Designing a minibinder against a DUF2383 domain-containing protein

The target was a DUF2383 domain-containing protein from Candidatus Avoscillospira.

Target sequence: MQEDTLNLLADCSAGIKMALSTIDGILPGVQDHTLRQKLKDSVSTHHRIQDETLSMLQALGGSDKEPSAMAKSMSWLKTNTKMALGDDTTAAYLVADGCDMGVKSLCRSRNRYPAAQKEAKSIAEQLIDCEEKLSASMRPFL

Starting binder sequence: SSEAIIRALEAFLAFLEAASSRSKKDGDDDDDDDDDDFDAFFIEFQLRFVRILLRKLRERWSQ

This is the structural model for those sequences.
């Protein structure tokens, strides 16, 4: 139970960090005001879920799941996306693709850790819902 | 320059491809194989992200 809880929360935290880094890299190149607002709204939701996830990890004595290769690639991705991205259609595609993959991955993580506490499963559900909503909101801009 | 950005993305792609090979069994963390699914997803997403971005940049800059 506790090990499953910690593993599920760590996967949620990693997923949130990836989403925030991706959006932060994409956001400066977004020109459409509605698309930009949709991305900003999702960032706020991701931060709220992140705070809840990290609070629970801390209370249980756990730590984030973030290999050093992941930390390097997130920093690089953010920097180079700002320089490369040039249109809103590509931005929407990248976000939607990442959200759809994230939902699949979070569902697999939830299935892998069935003994996780209900509070951790609730966090995973909130994150899945967040990704599904973000993906749907990108579709008009494809 | 556009060539510099493309070169940096190509180098990053090579890094991600190497990390993909390592994440299956040989990462810094030698946990059970059944714990690697999320790491594999994370690397696969970045591979797809960089490949799409690189394709777009090449089309835009005729490289």

Every structure and outcome below was computed, and none was confirmed by experiment.

The first design made the binder replacements Q46→K and L57→F, and its predicted interaction lost strength against the starting sequence, which remained the working design. On the binder's second helix, Q46 had hydrogen-bonded to target S73, and L57 had rested against target A84. The variant could not be placed reliably on the target, so the effects of added charge and added bulk could not be traced.

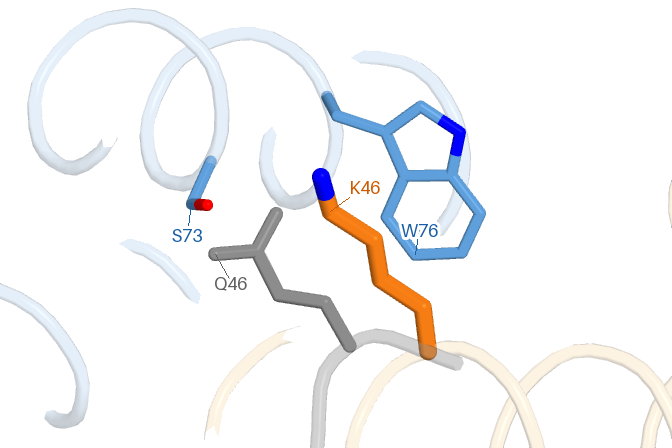
Q46→K beside target S73 and W76, with the old side chain gray, the new one orange and the target's residues blue. Each close-up shows one of several predicted models, with close polar atoms joined by dashes; the text follows the consensus of the predictions, so the two can differ.

With D34→G and F49→M swapped in, the binder was expected to bind much like the working design. Glycine gave up the loop's salt bridge and backbone hydrogen bond to target R112. Methionine kept the ring's contacts with target L77 and L94 but not T22, I26 or T81. These losses were tolerated for no evident reason, and neither replacement was kept.

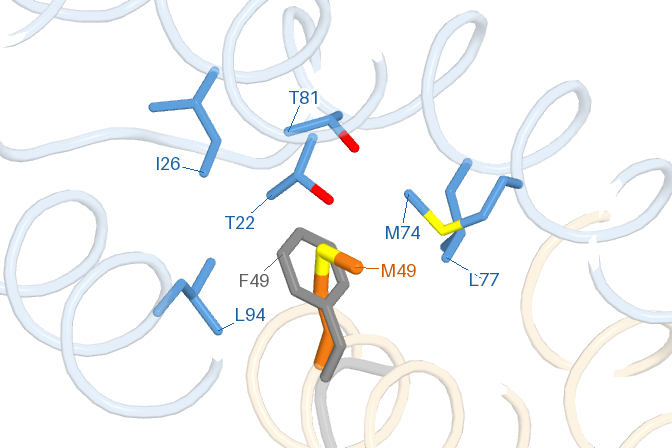
F49→M among target T22, I26, L77, T81 and L94.

Relative to the working design, F41→L with E44→A probably bound the same, by prediction. Both smaller side chains drew back from target M101, and leucine retained only target S105. New packing elsewhere, including binder L53 against target T81, may have compensated. The pair was not carried forward.

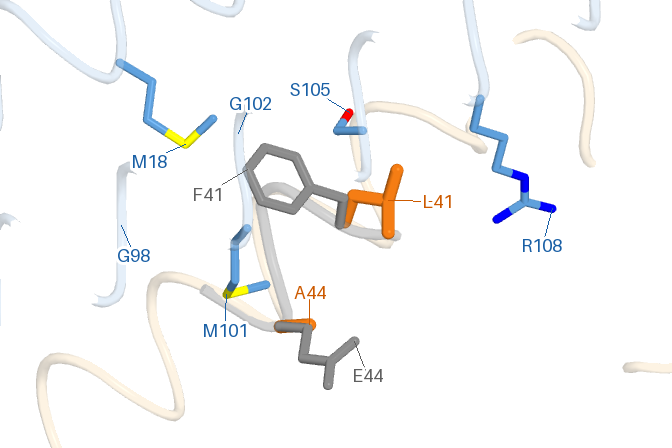
F41→L and E44→A near target M18, M101 and S105.

Against the working design, the variant with F41→D and F49→K lost on predicted affinity and was dropped. Binder F41 had lain against target M18 and M101, and F49 among target I26, L77 and L94. No dependable complex emerged. Burying charge on such nonpolar surfaces is usually costly, but either replacement could have been responsible.

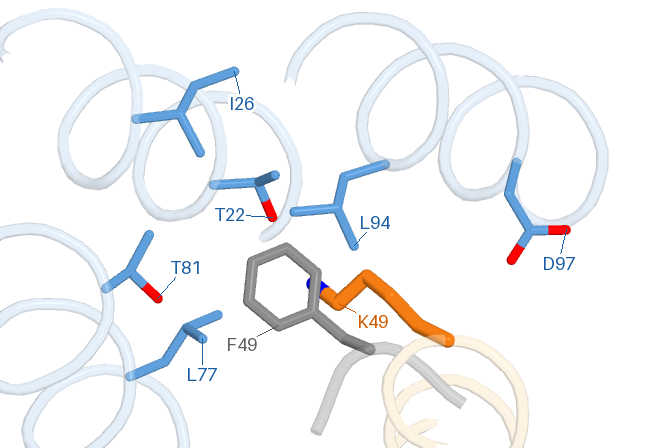
F49→K among target I26, L77, L94 and D97.

According to the model, D35→L with F38→Y likely had no effect on binding, and the working design stood. Binder D35 had only grazed the target, and leucine found no lasting partner. F38 had covered target D11, A14, G15 and S105, whereas tyrosine kept A14 and met K65 and P67, apparently an even trade.

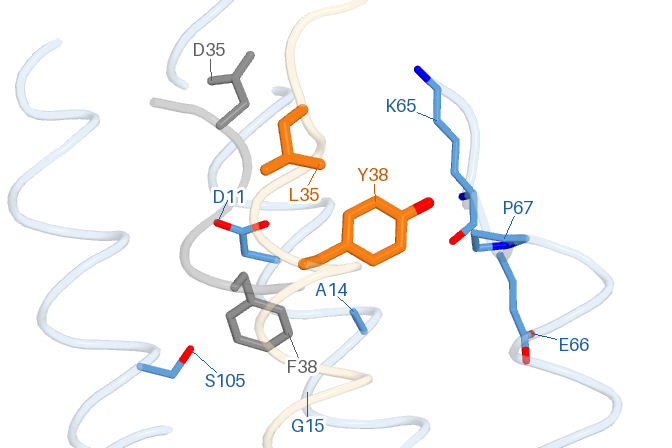
F38→Y and D35→L near target D11, A14, K65 and P67.

The interaction made with F12→I and F42→Q kept the computed strength of the working design. On the first helix, isoleucine met target S73 and W76 as the ring had. On the second, glutamine held target M18 but released M70. Neither ring seemed indispensable here, though the pair was not adopted.

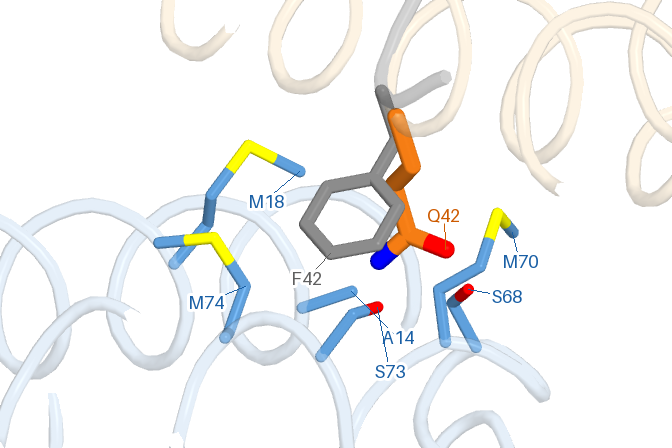
F42→Q near target A14, M18 and M70.

Swapping in R48→Y and F49→Y gave a weaker predicted binder, which was set aside. Binder R48 had formed a salt bridge with target D97, which tyrosine cannot make, and position 49 acquired a hydroxyl where its surroundings had been largely nonpolar. Either might have hurt, but the modelled arrangement was too uncertain to tell.

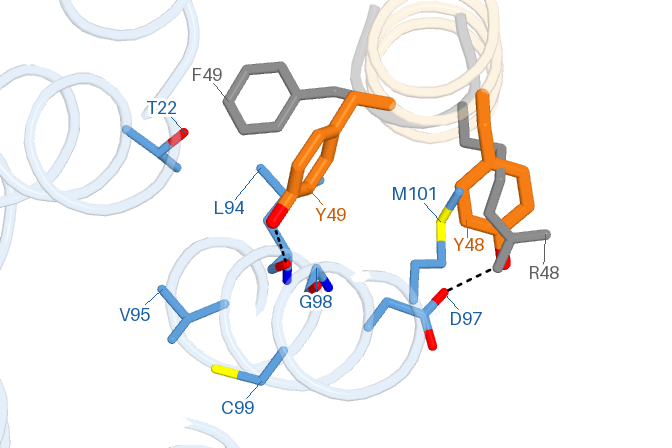
F49→Y and R48→Y near target T22, L94, D97 and M101.

Compared with the working design, D34→G with I52→V probably bound better in the prediction, and this became the new working design. Glycine again surrendered the salt bridge to target R112, while valine packed against target Y93 and L94 as isoleucine had. The contacts did not explain the gain. A more flexible loop or a better-fitting small side chain was possible, but neither replacement was tested alone.

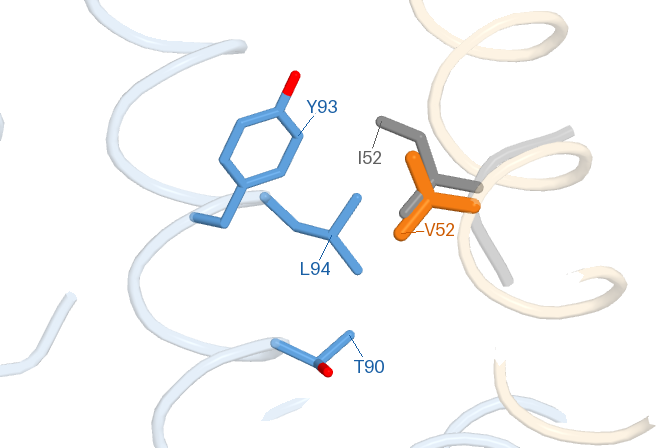
I52→V beside target T90, Y93 and L94.

The design with L16→Q and R60→I lost heavily to the working design on predicted affinity and was discarded. Binder L16 had made no lasting target contact, whereas R60 had hydrogen-bonded to the backbone of target A84, something an isoleucine side chain cannot do. Glutamine might also have disturbed the binder's own packing, though no trustworthy structure was available to check either idea.

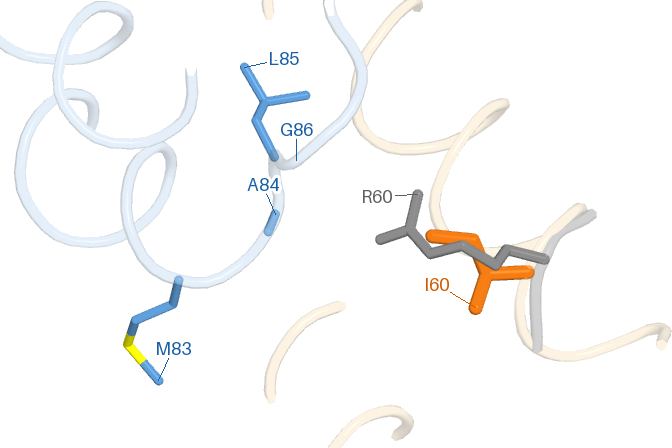
R60→I near target M83, A84, L85 and G86.

By the model's account, L9→F with F41→D likely enhanced binding greatly, and both entered the working design. Binder L9 had only brushed target W76 and A84, but phenylalanine packed against both and against N80. Aspartate kept position 41's contacts with target M101 and S105, adding a hydrogen bond to S105 and a salt bridge to R108. Both plausibly helped. In hindsight, F49→K was the likelier culprit when F41→D first appeared, although the background had since changed.

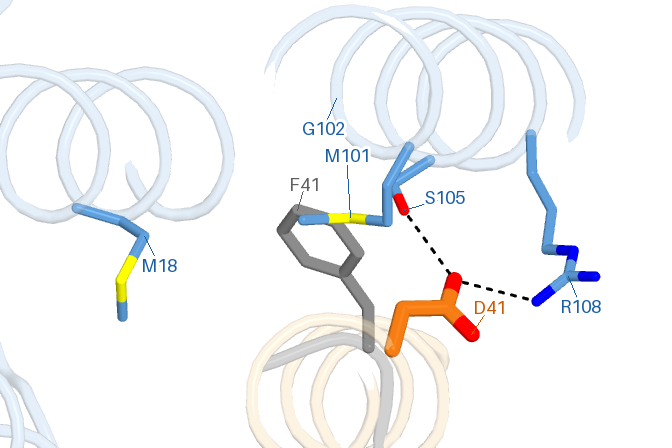
F41→D near target M101, S105 and R108.

With L16→F and D35→E, the modelled interaction lost strength against the working design, and neither was retained. Phenylalanine made fuller contact with target S73. Binder D35 had sat near the like-charged target D11, and glutamate only skimmed that area. Binder D39 lost its contact with target M70, but these small shifts did not clearly account for the decline.

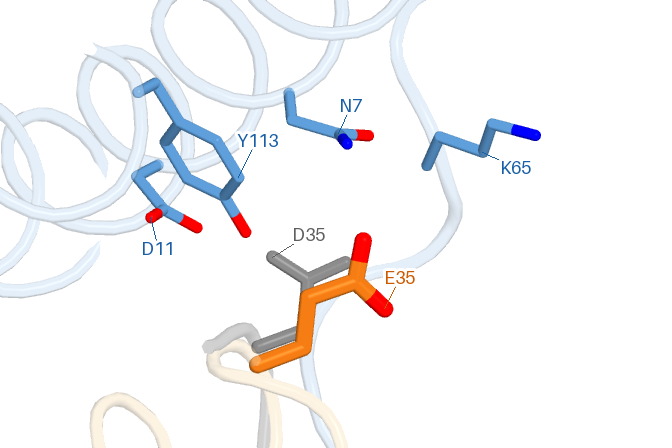
D35→E near target N7, D11, K65 and Y113.

After D37→E and F38→L were swapped in, predicted binding ended up about level with the working design, which was left unchanged. Binder D37 had paired with target R112, and F38 had spread across target D11, A14, G15, S105, L106 and S109. Neither new side chain held a steady contact. Renewed packing of binder E44 and R48 against target M101 may have offset this, or the patch mattered less than its size suggested.

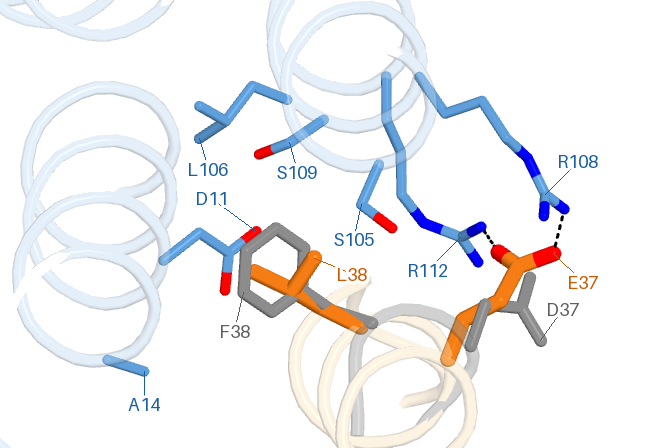
F38→L and D37→E near target D11, A14, S105 and R112.

Relative to the working design, F42→Q with I43→F was predicted to bind better, and both were carried forward. Glutamine kept the ring's contacts with target M18 and M70 and added a hydrogen bond to the backbone of target A14. Position 43, previously without a stable partner, now lay against target A69 and M70. Since F42→Q had earlier been part of a neutral pair, the new ring may have mattered, alone or together with the glutamine.

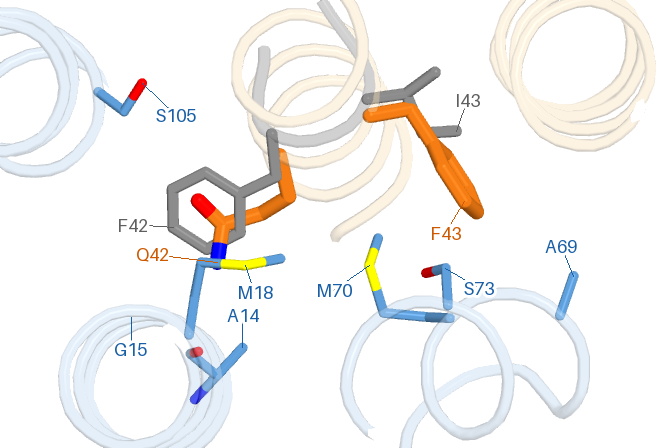
F42→Q and I43→F near target A14, M18, A69 and M70.

Against the working design, S2→V with F12→L lost on computed affinity and was rejected. Binder position 2 stayed out of the interface, and leucine met target S73, W76 and L77 just as F12 had. Binder F9, however, lost target N80, hinting at a shift of the first helix. Isoleucine had been tolerated at position 12 earlier, so a strict need for a ring was doubtful.

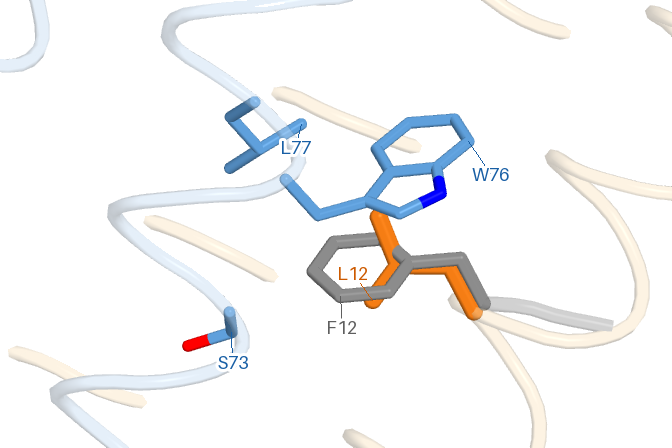
F12→L beside target S73, W76 and L77.

The model indicated that Q42→E with V52→N likely diminished binding severely, so the working design stayed. Glutamate lacks the amide with which binder Q42 could donate its hydrogen bond to target A14, and asparagine put a polar group where V52 had touched target L94. Both were plausible costs, but the variant had no reliable placement to distinguish them.

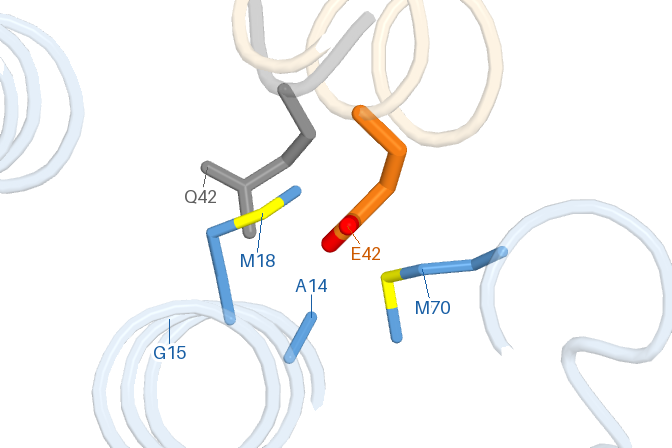
Q42→E near target A14, G15, M18 and M70.

The interaction made with A19→E and Q46→L matched the working design in predicted strength and brought no change to it. Glutamate settled against target A69, which alanine had scarcely reached. Leucine kept target M18 but gave up L77 and the hydrogen bond to S73, suggesting that this bond was dispensable.

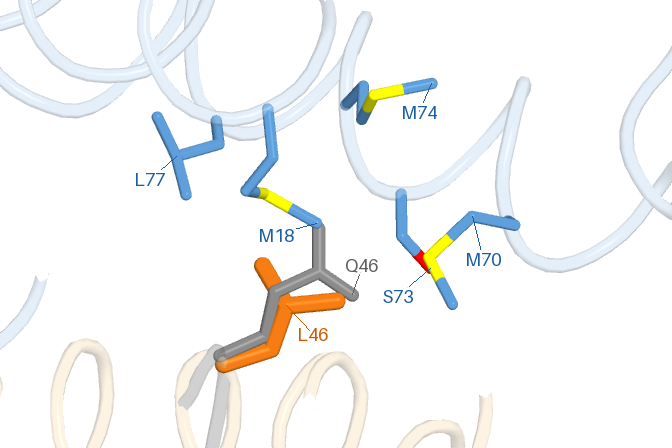
Q46→L among target M18, S73 and L77.

With D29→A and D39→Q in place, the binder was expected to bind just like the working design, and neither was kept. Loop position 29 had no steady target partner in either form. Glutamine lay against target P67 as aspartate had, so that contact apparently did not need a charge.

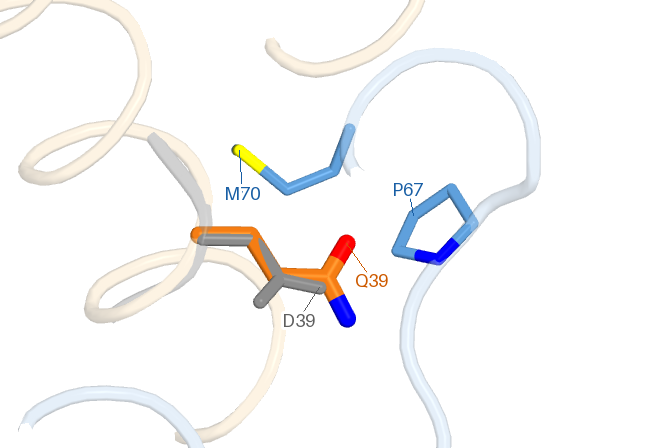
D39→Q beside target P67 and M70.

Relative to the working design, F15→T with D37→Q probably bound the same in the model, and the pair was not adopted. Threonine lost the ring's contacts with target A69 and K72, while glutamine exchanged a salt bridge to target R112 for packing against R108. The lost contacts seemed to contribute little.

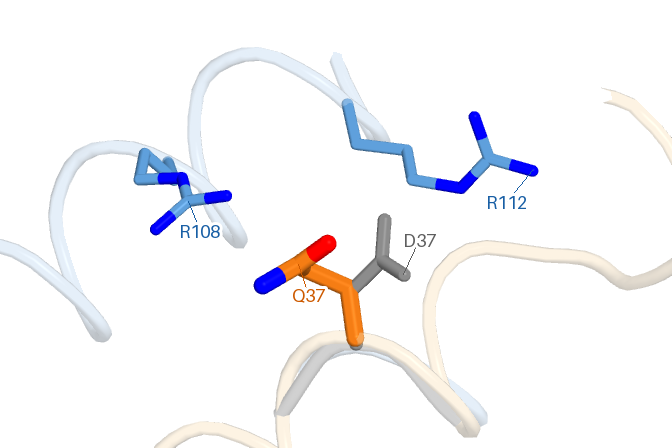
D37→Q beside target R108 and R112.

The best design overall carried L9→F, D34→G, F41→D, F42→Q, I43→F and I52→V. It was predicted to bind far better than the starting sequence, with a confidently modelled interface.

Final binder sequence: SSEAIIRAFEAFLAFLEAASSRSKKDGDDDDDDGDDDFDADQFEFQLRFVRVLLRKLRERWSQ

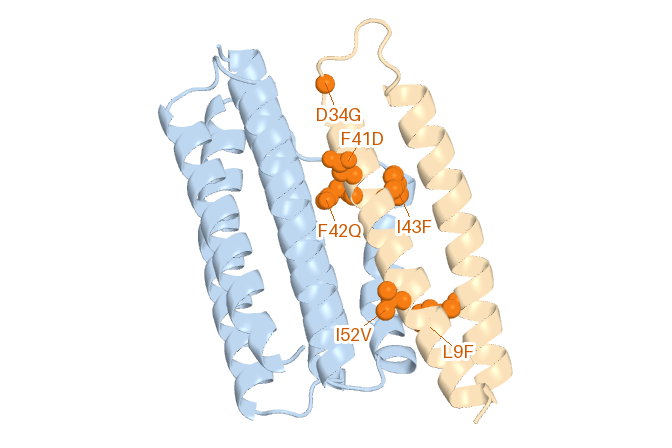
The whole final complex, with the target pale blue, the binder pale orange and side chains that differ from the start shown as orange spheres.

The predictions favored a nonpolar core on the binder's second helix: F45 against target M18 and M101, F49 against I26, L77 and L94, and V52 and L53 against L94. Around it they favored aromatic binder residues, with F9 and F12 at target W76 and F43 at A69 and M70. Polar binder side chains suited sites with a matching partner: D41 at target S105 and R108, Q42 at the A14 backbone, R48 at D97 and R60 at the A84 backbone. Because replacements came in pairs, and F45 and L53 were never varied, these assignments remained inferences.

The predictions disfavored designs with lysine or tyrosine at binder position 49, lysine at 46, or glutamate at 42 together with asparagine at 52, as well as those that removed R48 or R60. They were more forgiving about the ring at binder position 38, the hydrogen bond to target S73 and the salt bridges to target R112.